# Fitting a nanobody to an acidic helix

An aspartate near the end of a helix marks this site, with a hydrophobic patch on one side and an acidic loop on the other. The target is the phosphopantetheine attachment site from Kibdelosporangium aridum, possibly one domain of a larger protein.

Target sequence: MDSIEDAVVRIVTKEAQEYTGGPVTMDTELGSGGLGLSSLGLIRVLVCIEDELDADFDDEQVMSANIRTVRDIVSIARDCAGSLS

Starting nanobody: QVQLQESGGGLVQAGGSLRLSCAASGSIDSSNAMGWYRQAPGKEREFVAGISSGGSTLYADSVKGRFTISRDNAKNTVYLQMNSLKPEDTAVYYCAVSELRRVTKRAFLPGLMAYWGQGTQVTVSS

In silico complex, binder last:
Amino acid sequence: MDSIEDAVVRIVTKEAQEYTGGPVTMDTELGSGGLGLSSLGLIRVLVCIEDELDADFDDEQVMSANIRTVRDIVSIARDCAGSLS
Amino acid sequence: QVQLQESGGGLVQAGGSLRLSCAASGSIDSSNAMGWYRQAPGKEREFVAGISSGGSTLYADSVKGRFTISRDNAKNTVYLQMNSLKPEDTAVYYCAVSELRRVTKRAFLPGLMAYWGQGTQVTVSS
């Protein structure tokens, strides 16, 4: 995994402390069918990622993205970080 | 594991000034952002001001131009200079510490703050 993926997985895993369903992957669902994150939990994940990457997530992109999986968060983080590598 | 101690509250006449201080002790990371909130009777706690360790600041519109937040990173202490006080500034003022470094509106939602002080009363009379 690249550095953005590593950061996202680490932060999501930390927020989902009660999760025991095995390795967190890009396809892992964030909500009740997966990690069980609440709406505040998702906001905390996004804020932690912004803080670690020094990035500003676009509110309209986040609202429209239908964030369901770890991959969805990684996509938003990559767009905001502007990484070319 | 972090303890916050506010001081500097009191009674002041409208138009007057007060300076609040908040010292953080325990297992605090000096890179964490700090801030002030207030709660008037019968109202929800509201954001007042926040500051990063690098000096970036954010203010609520209602206090902008009148209040100044500052910090001493070596002492893990945050200050709030309150000038041109109005009766509507009357509230219990709370110090808070974030687990995060940045000061943004999203990051300073009250539900995301890690540690809170006990509060200090500020009363502004006419």

All structures and binding effects here are computed, not measured. Numbering runs sequentially along each chain, without an antibody scheme.

The aspartate is target D51. L40, I43 and V47 form the patch, beside R44, while E50, D54, D56 and D59 add negative charge. The binder meets them through its CDR3 loop, where every change below lies. Each mutant is built on and compared with the baseline, the best design so far.

## L100D + R102K

This mutant's predicted affinity is far lower than the baseline's. Binder L100 rests against target V47, C48 and D51, while binder R102 forms salt bridges with D54 and D56. The mutant has no reliable pose. Aspartate may repel D51, and lysine offers fewer hydrogen bonds than arginine, but their effects cannot be separated.

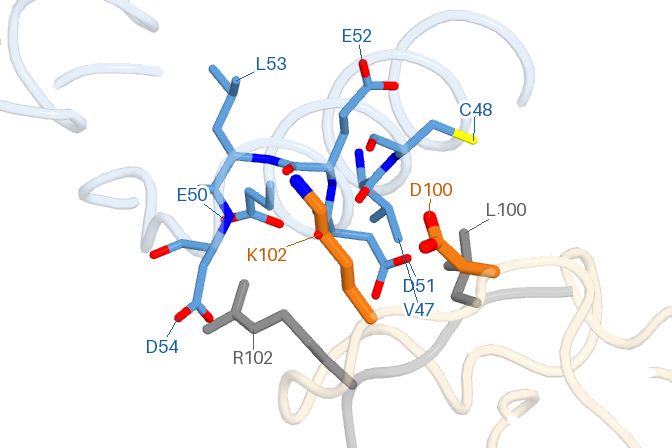
L100D + R102K overlaid on the baseline pose near target V47, D51 and D54, with old side chains gray, new ones orange and target residues blue. The close-ups each come from a single predicted structure, whose polar contacts are dashed; only those that persist from model to model count as bonds in the text.

## R101K + R106V

With R101K + R106V, the modelled grip loosens greatly. In the baseline, binder R101 pairs with target D51, and binder R106 lies across I43 and V47 while pairing with E50 and D59. Lysine keeps the charge at 101, but valine cannot form salt bridges at 106. The mutant's placement is uncertain.

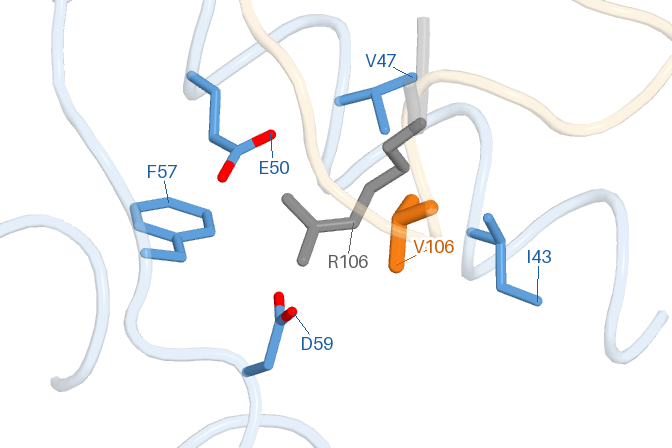
R106V beside target I43, V47, E50 and D59.

## R106A

The binding prediction for R106A is much weakened, and no dependable pose emerges. This single change suggests that the arginine matters in its own right: alanine has neither the charge for target E50 and D59 nor the length to cover I43 and V47.

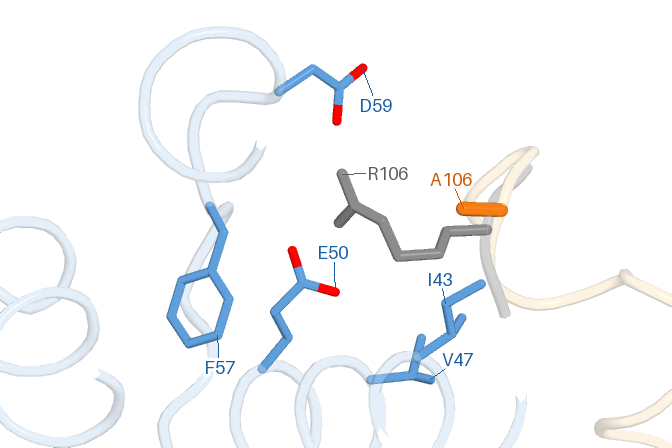
R106A overlaid on the baseline pose near target I43, E50 and D59.

## A107V + L112P

This pair is predicted to reduce binding sharply. Binder A107 only grazes target V47, whereas L112 nestles against L40, R44 and V47. Valine may crowd the interface and proline may distort the loop, though without a trustworthy pose both remain guesses.

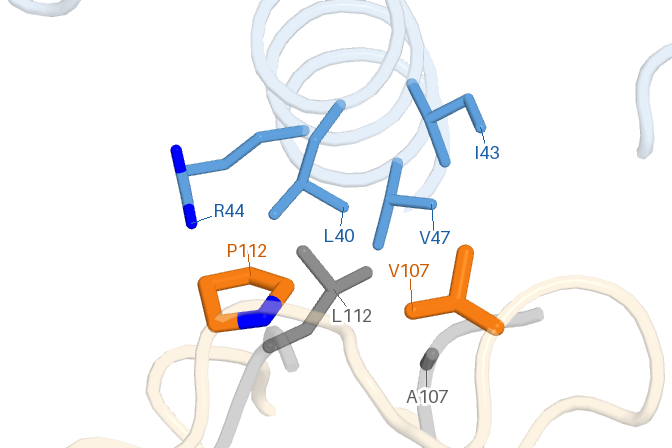
A107V + L112P overlaid on the baseline pose near target L40, R44 and V47.

## R106K + L112T

The computed affinity of R106K + L112T comes out behind the baseline's, with no settled pose. Lysine may bridge target E50 and D59 less well than arginine's broad guanidinium group. Threonine offers L40 and V47 less hydrophobic surface than leucine.

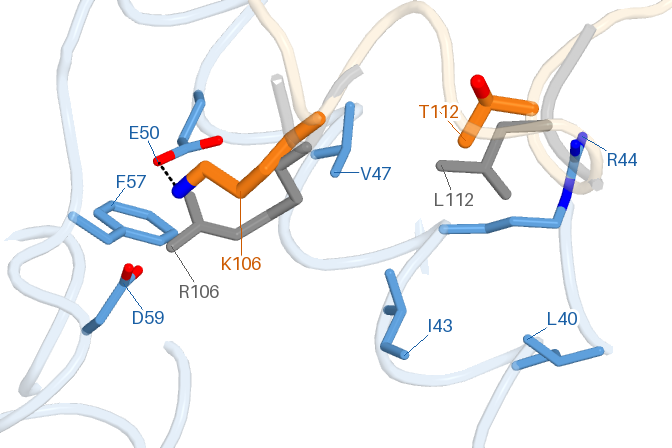
R106K + L112T beside target L40, V47, E50 and D59.

## L100R + L112G

Predicted affinity is far lower for L100R + L112G. Both binder leucines touch target V47 in the baseline. One gives way to a long charged side chain and the other to no side chain at all, plausibly uncovering the patch. The model cannot place this mutant with confidence.

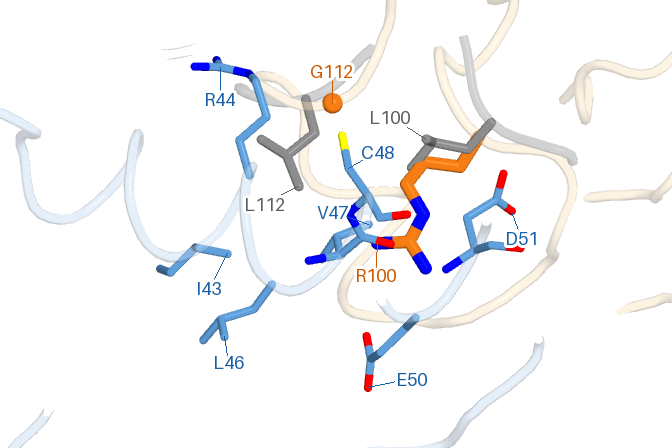
L100R + L112G overlaid on the baseline pose near target R44, V47 and D51.

## R102D + G111V

These changes greatly loosen the predicted hold and leave the pose unresolved. Aspartate puts negative charge where binder R102 pairs with target D54 and D56, so repulsion is likely. Valine may also restrict the backbone at binder G111, which hydrogen bonds to target R44.

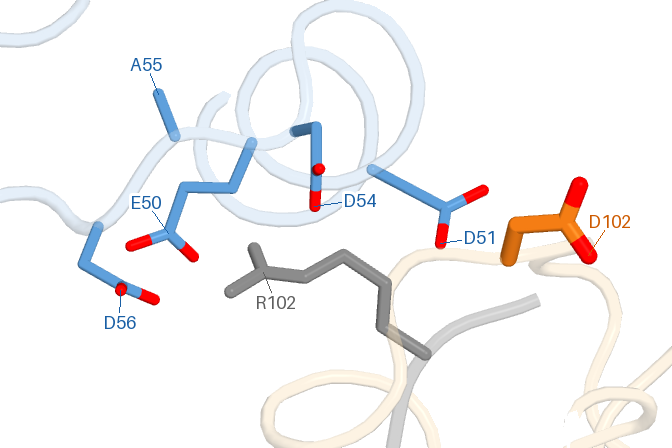
R102D overlaid on the baseline pose near target D51, D54 and D56.

## R101Q + R106W

For R101Q + R106W, the prediction is much weaker binding. Neither replacement can keep the arginines' salt bridges to target D51, E50 and D59. No reliable pose emerges, but the R106A result suggests that losing R106 could be explanation enough.

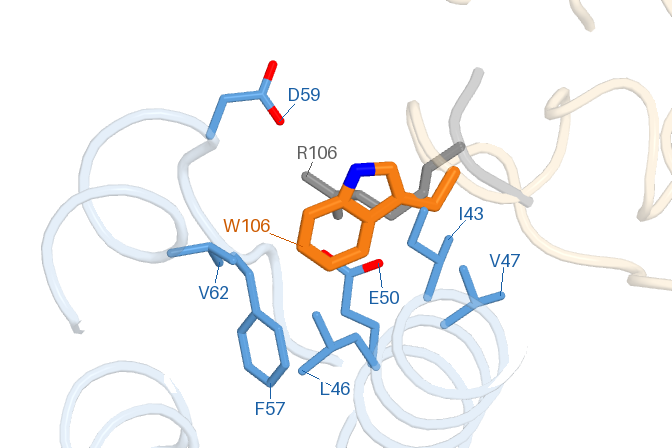
R106W beside target I43, V47, E50 and D59.

## L100N

L100N is predicted to enhance binding. Where leucine touches target V47, C48 and D51, asparagine keeps steady contact only with D51. A neutral, polar amide may be a better neighbor for that carboxylate, although the contacts alone do not explain the gain. L100N joins the baseline.

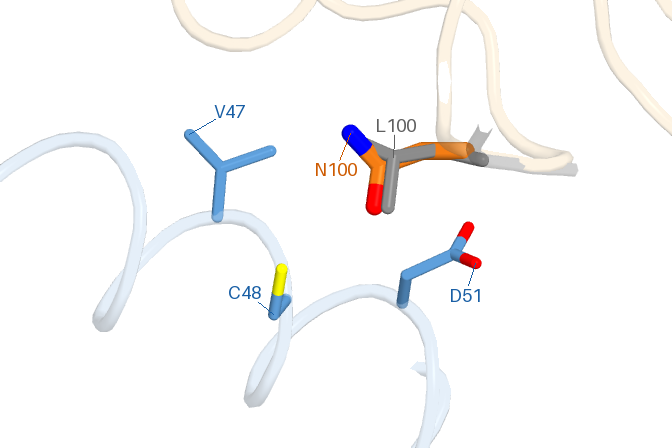
L100N beside target V47, C48 and D51.

## K105P + L112M

Set against the new baseline, this mutant comes out behind in computed affinity. Methionine keeps leucine's contacts with target L40, R44 and V47 and adds I43, while position 105 has no lasting target contact before or after. The contacts do not account for the loss; proline may constrain the loop or cost it useful charge.

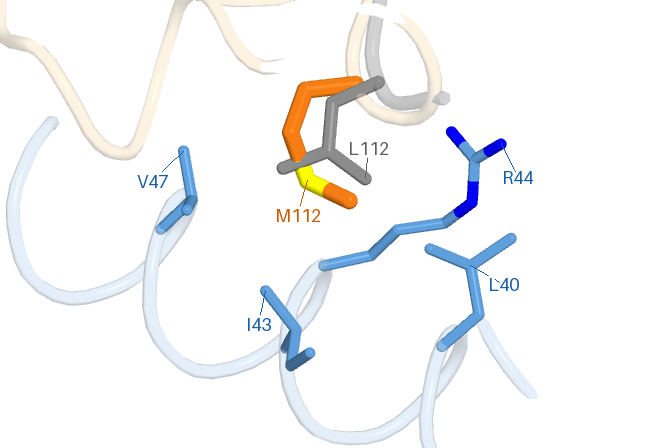
L112M beside target L40, I43, R44 and V47.

## R101A

The predicted affinity of R101A is far lower. Binder R101 engages target D51 through hydrogen bonds and a salt bridge, and the alanine mutant has no dependable pose. Shortening the side chain removes both charge and bulk, so either could matter.

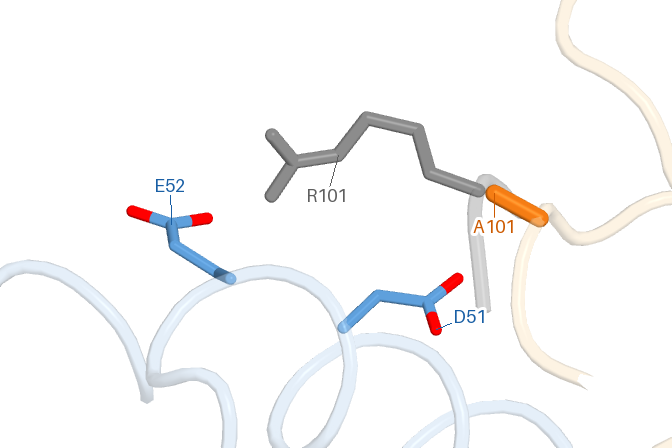
R101A beside target D51 and E52.

## R101M + L112M

Together, these changes tighten the modelled grip. M101 gives up the salt bridge but keeps its backbone hydrogen bond to target D51 and lies against that residue. M112 again reaches I43. Nearby, binder N100 gains a hydrogen bond to D51, and R102 trades hydrogen bonds to the backbone of E50 and A55 for contact with V47 and E50.

Position 101 evidently can do without charge, perhaps if its side chain is long. Neither methionine earns the credit alone, and both join the baseline.

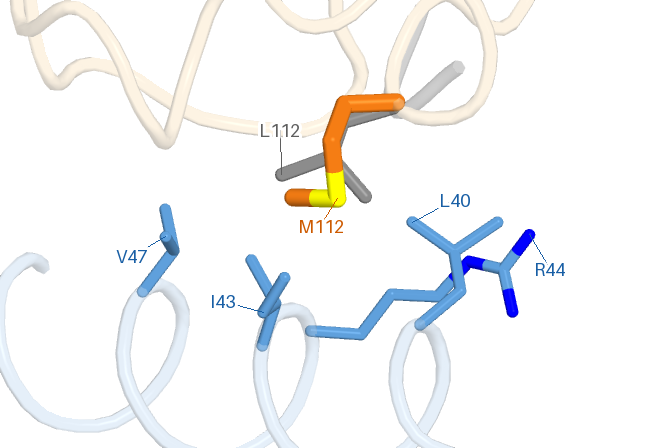
L112M beside target L40, I43, R44 and V47.

## F108M + M112I

Binding is predicted to be much weaker with F108M + M112I. Isoleucine keeps target I43 and R44 but loses L40 and V47, perhaps because it is shorter and branches near the backbone. Binder R102 also slips from V47 and D54. Position 108 makes no steady contact in either form.

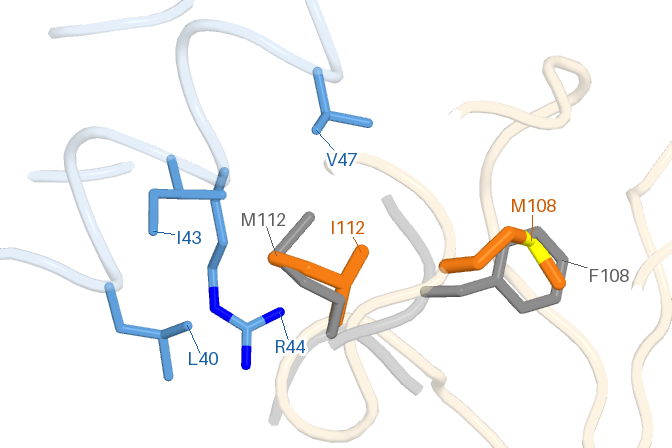
F108M + M112I with target L40, I43, R44 and V47.

## R106K

R106K sharply reduces predicted binding. The baseline arginine touches target V47 and pairs with E50 and D59, whereas the lysine mutant finds no reliable pose. Since the charge is retained, arginine's reach and hydrogen-bonding geometry probably matter too.

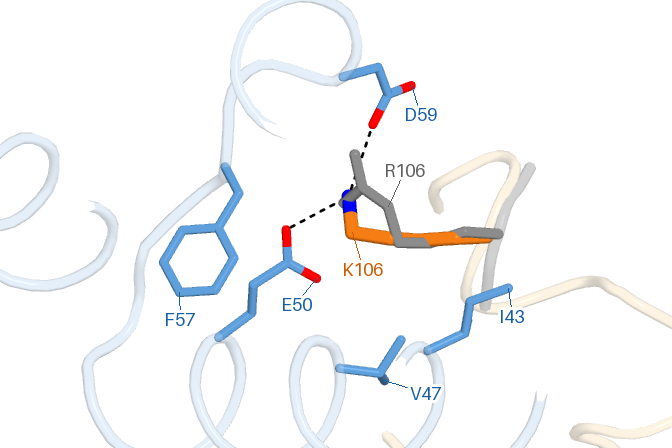
R106K beside target V47, E50 and D59.

## T104N + F108M

The computed affinity of T104N + F108M comes out ahead. Binder T104 merely rests against target D56; asparagine keeps that contact and hydrogen bonds to both E50 and D56, as suits an amide among carboxylates. M108 makes no steady contact, and R106 loses its contact with V47. The new bonds are the likelier cause, though T104N is not tested alone. Both changes are carried forward.

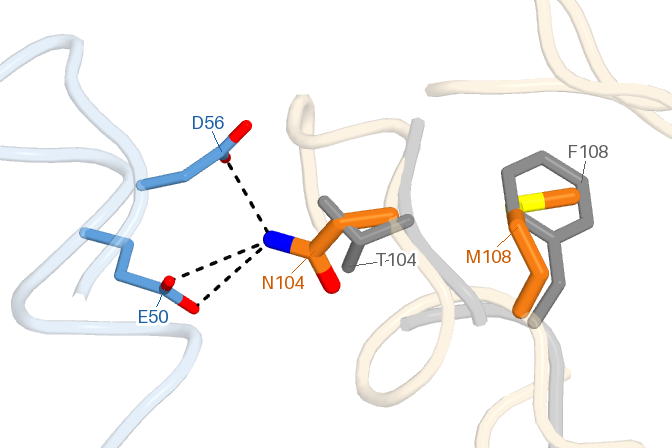
T104N + F108M with target E50 and D56.

## R106H + G111V

This mutant's expected affinity is far lower. Histidine hydrogen bonds to target E50 and D59, but arginine's salt bridges and its bond to the F57 backbone are gone. V111 settles against L40 and R44, which glycine only brushes, while binder L109 loses I43. The added contacts apparently cannot offset the losses.

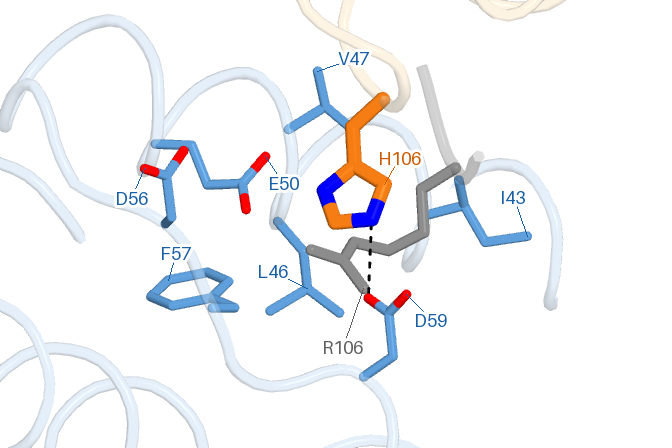
R106H beside target V47, E50, F57 and D59.

## R102H + R106N

The modelled grip loosens greatly with R102H + R106N. H102 still hydrogen bonds to target D51 and D54 but forms no salt bridges. N106 touches only I43, and binder M112 loses L40 and I43. Largely neutral side chains seem poor substitutes for these arginines.

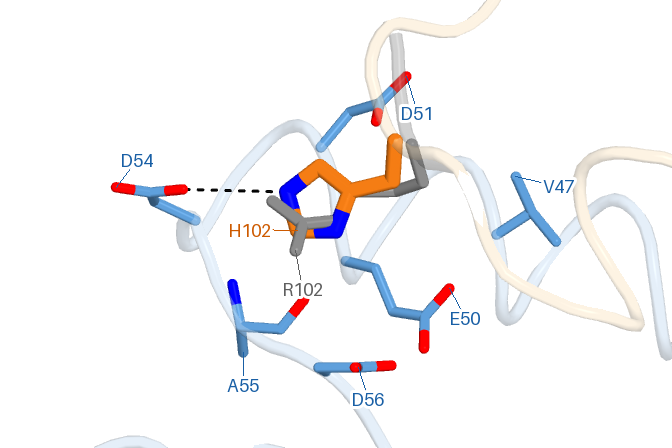
R102H beside target E50, D51, D54 and D56.

## N104G + L109Y

The prediction for N104G + L109Y is a large loss of binding. Glycine removes the amide that bonds to target E50 and D56, and tyrosine may be too bulky where binder L109 meets I43. With the pose uncertain, neither explanation can be checked.

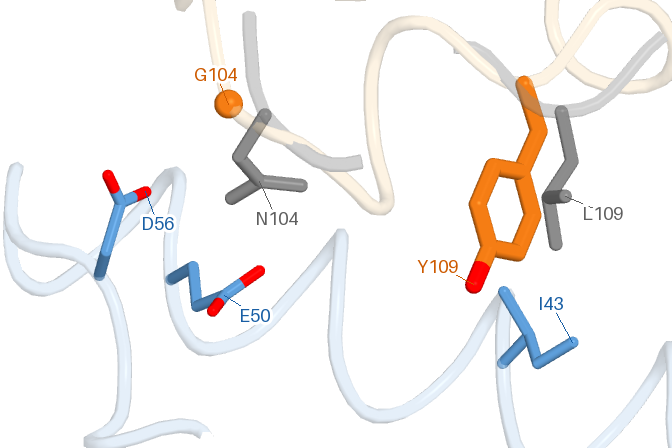
N104G + L109Y near target I43, E50 and D56.

## What the target asks of a binder

The best design carries L100N + R101M + T104N + F108M + L112M. It has a confidently modelled interface and is predicted to bind far better than the starting nanobody.

Final sequence: QVQLQESGGGLVQAGGSLRLSCAASGSIDSSNAMGWYRQAPGKEREFVAGISSGGSTLYADSVKGRFTISRDNAKNTVYLQMNSLKPEDTAVYYCAVSENMRVNKRAMLPGMMAYWGQGTQVTVSS

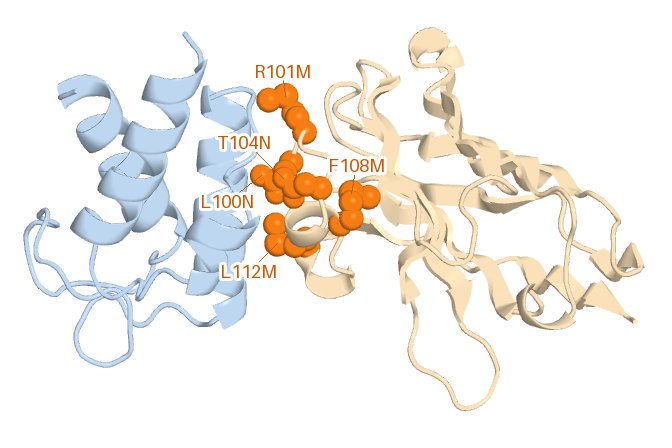
The final complex, with the target pale blue, the binder pale orange and side chains that differ from the start as orange spheres.

The predictions favor arginine at binder 106, facing target E50 and D59, where even lysine fares poorly. They also favor arginine at 102, facing D54 and D56, although it is only ever replaced alongside another change.

Around these charges, neutral side chains do well: asparagine at 100 and a long methionine at 101 beside target D51, and asparagine at 104 bonding to E50 and D56. The hydrophobic patch is best served by flexible methionine at binder 112, with A107 against V47 and L109 against I43.

The predictions argue against replacing either of those arginines or trimming 101 to alanine. Less directly, because the evidence comes from paired changes, they discourage acidic residues at 100 or 102, proline at 105 or 112, and short or beta-branched side chains at 112.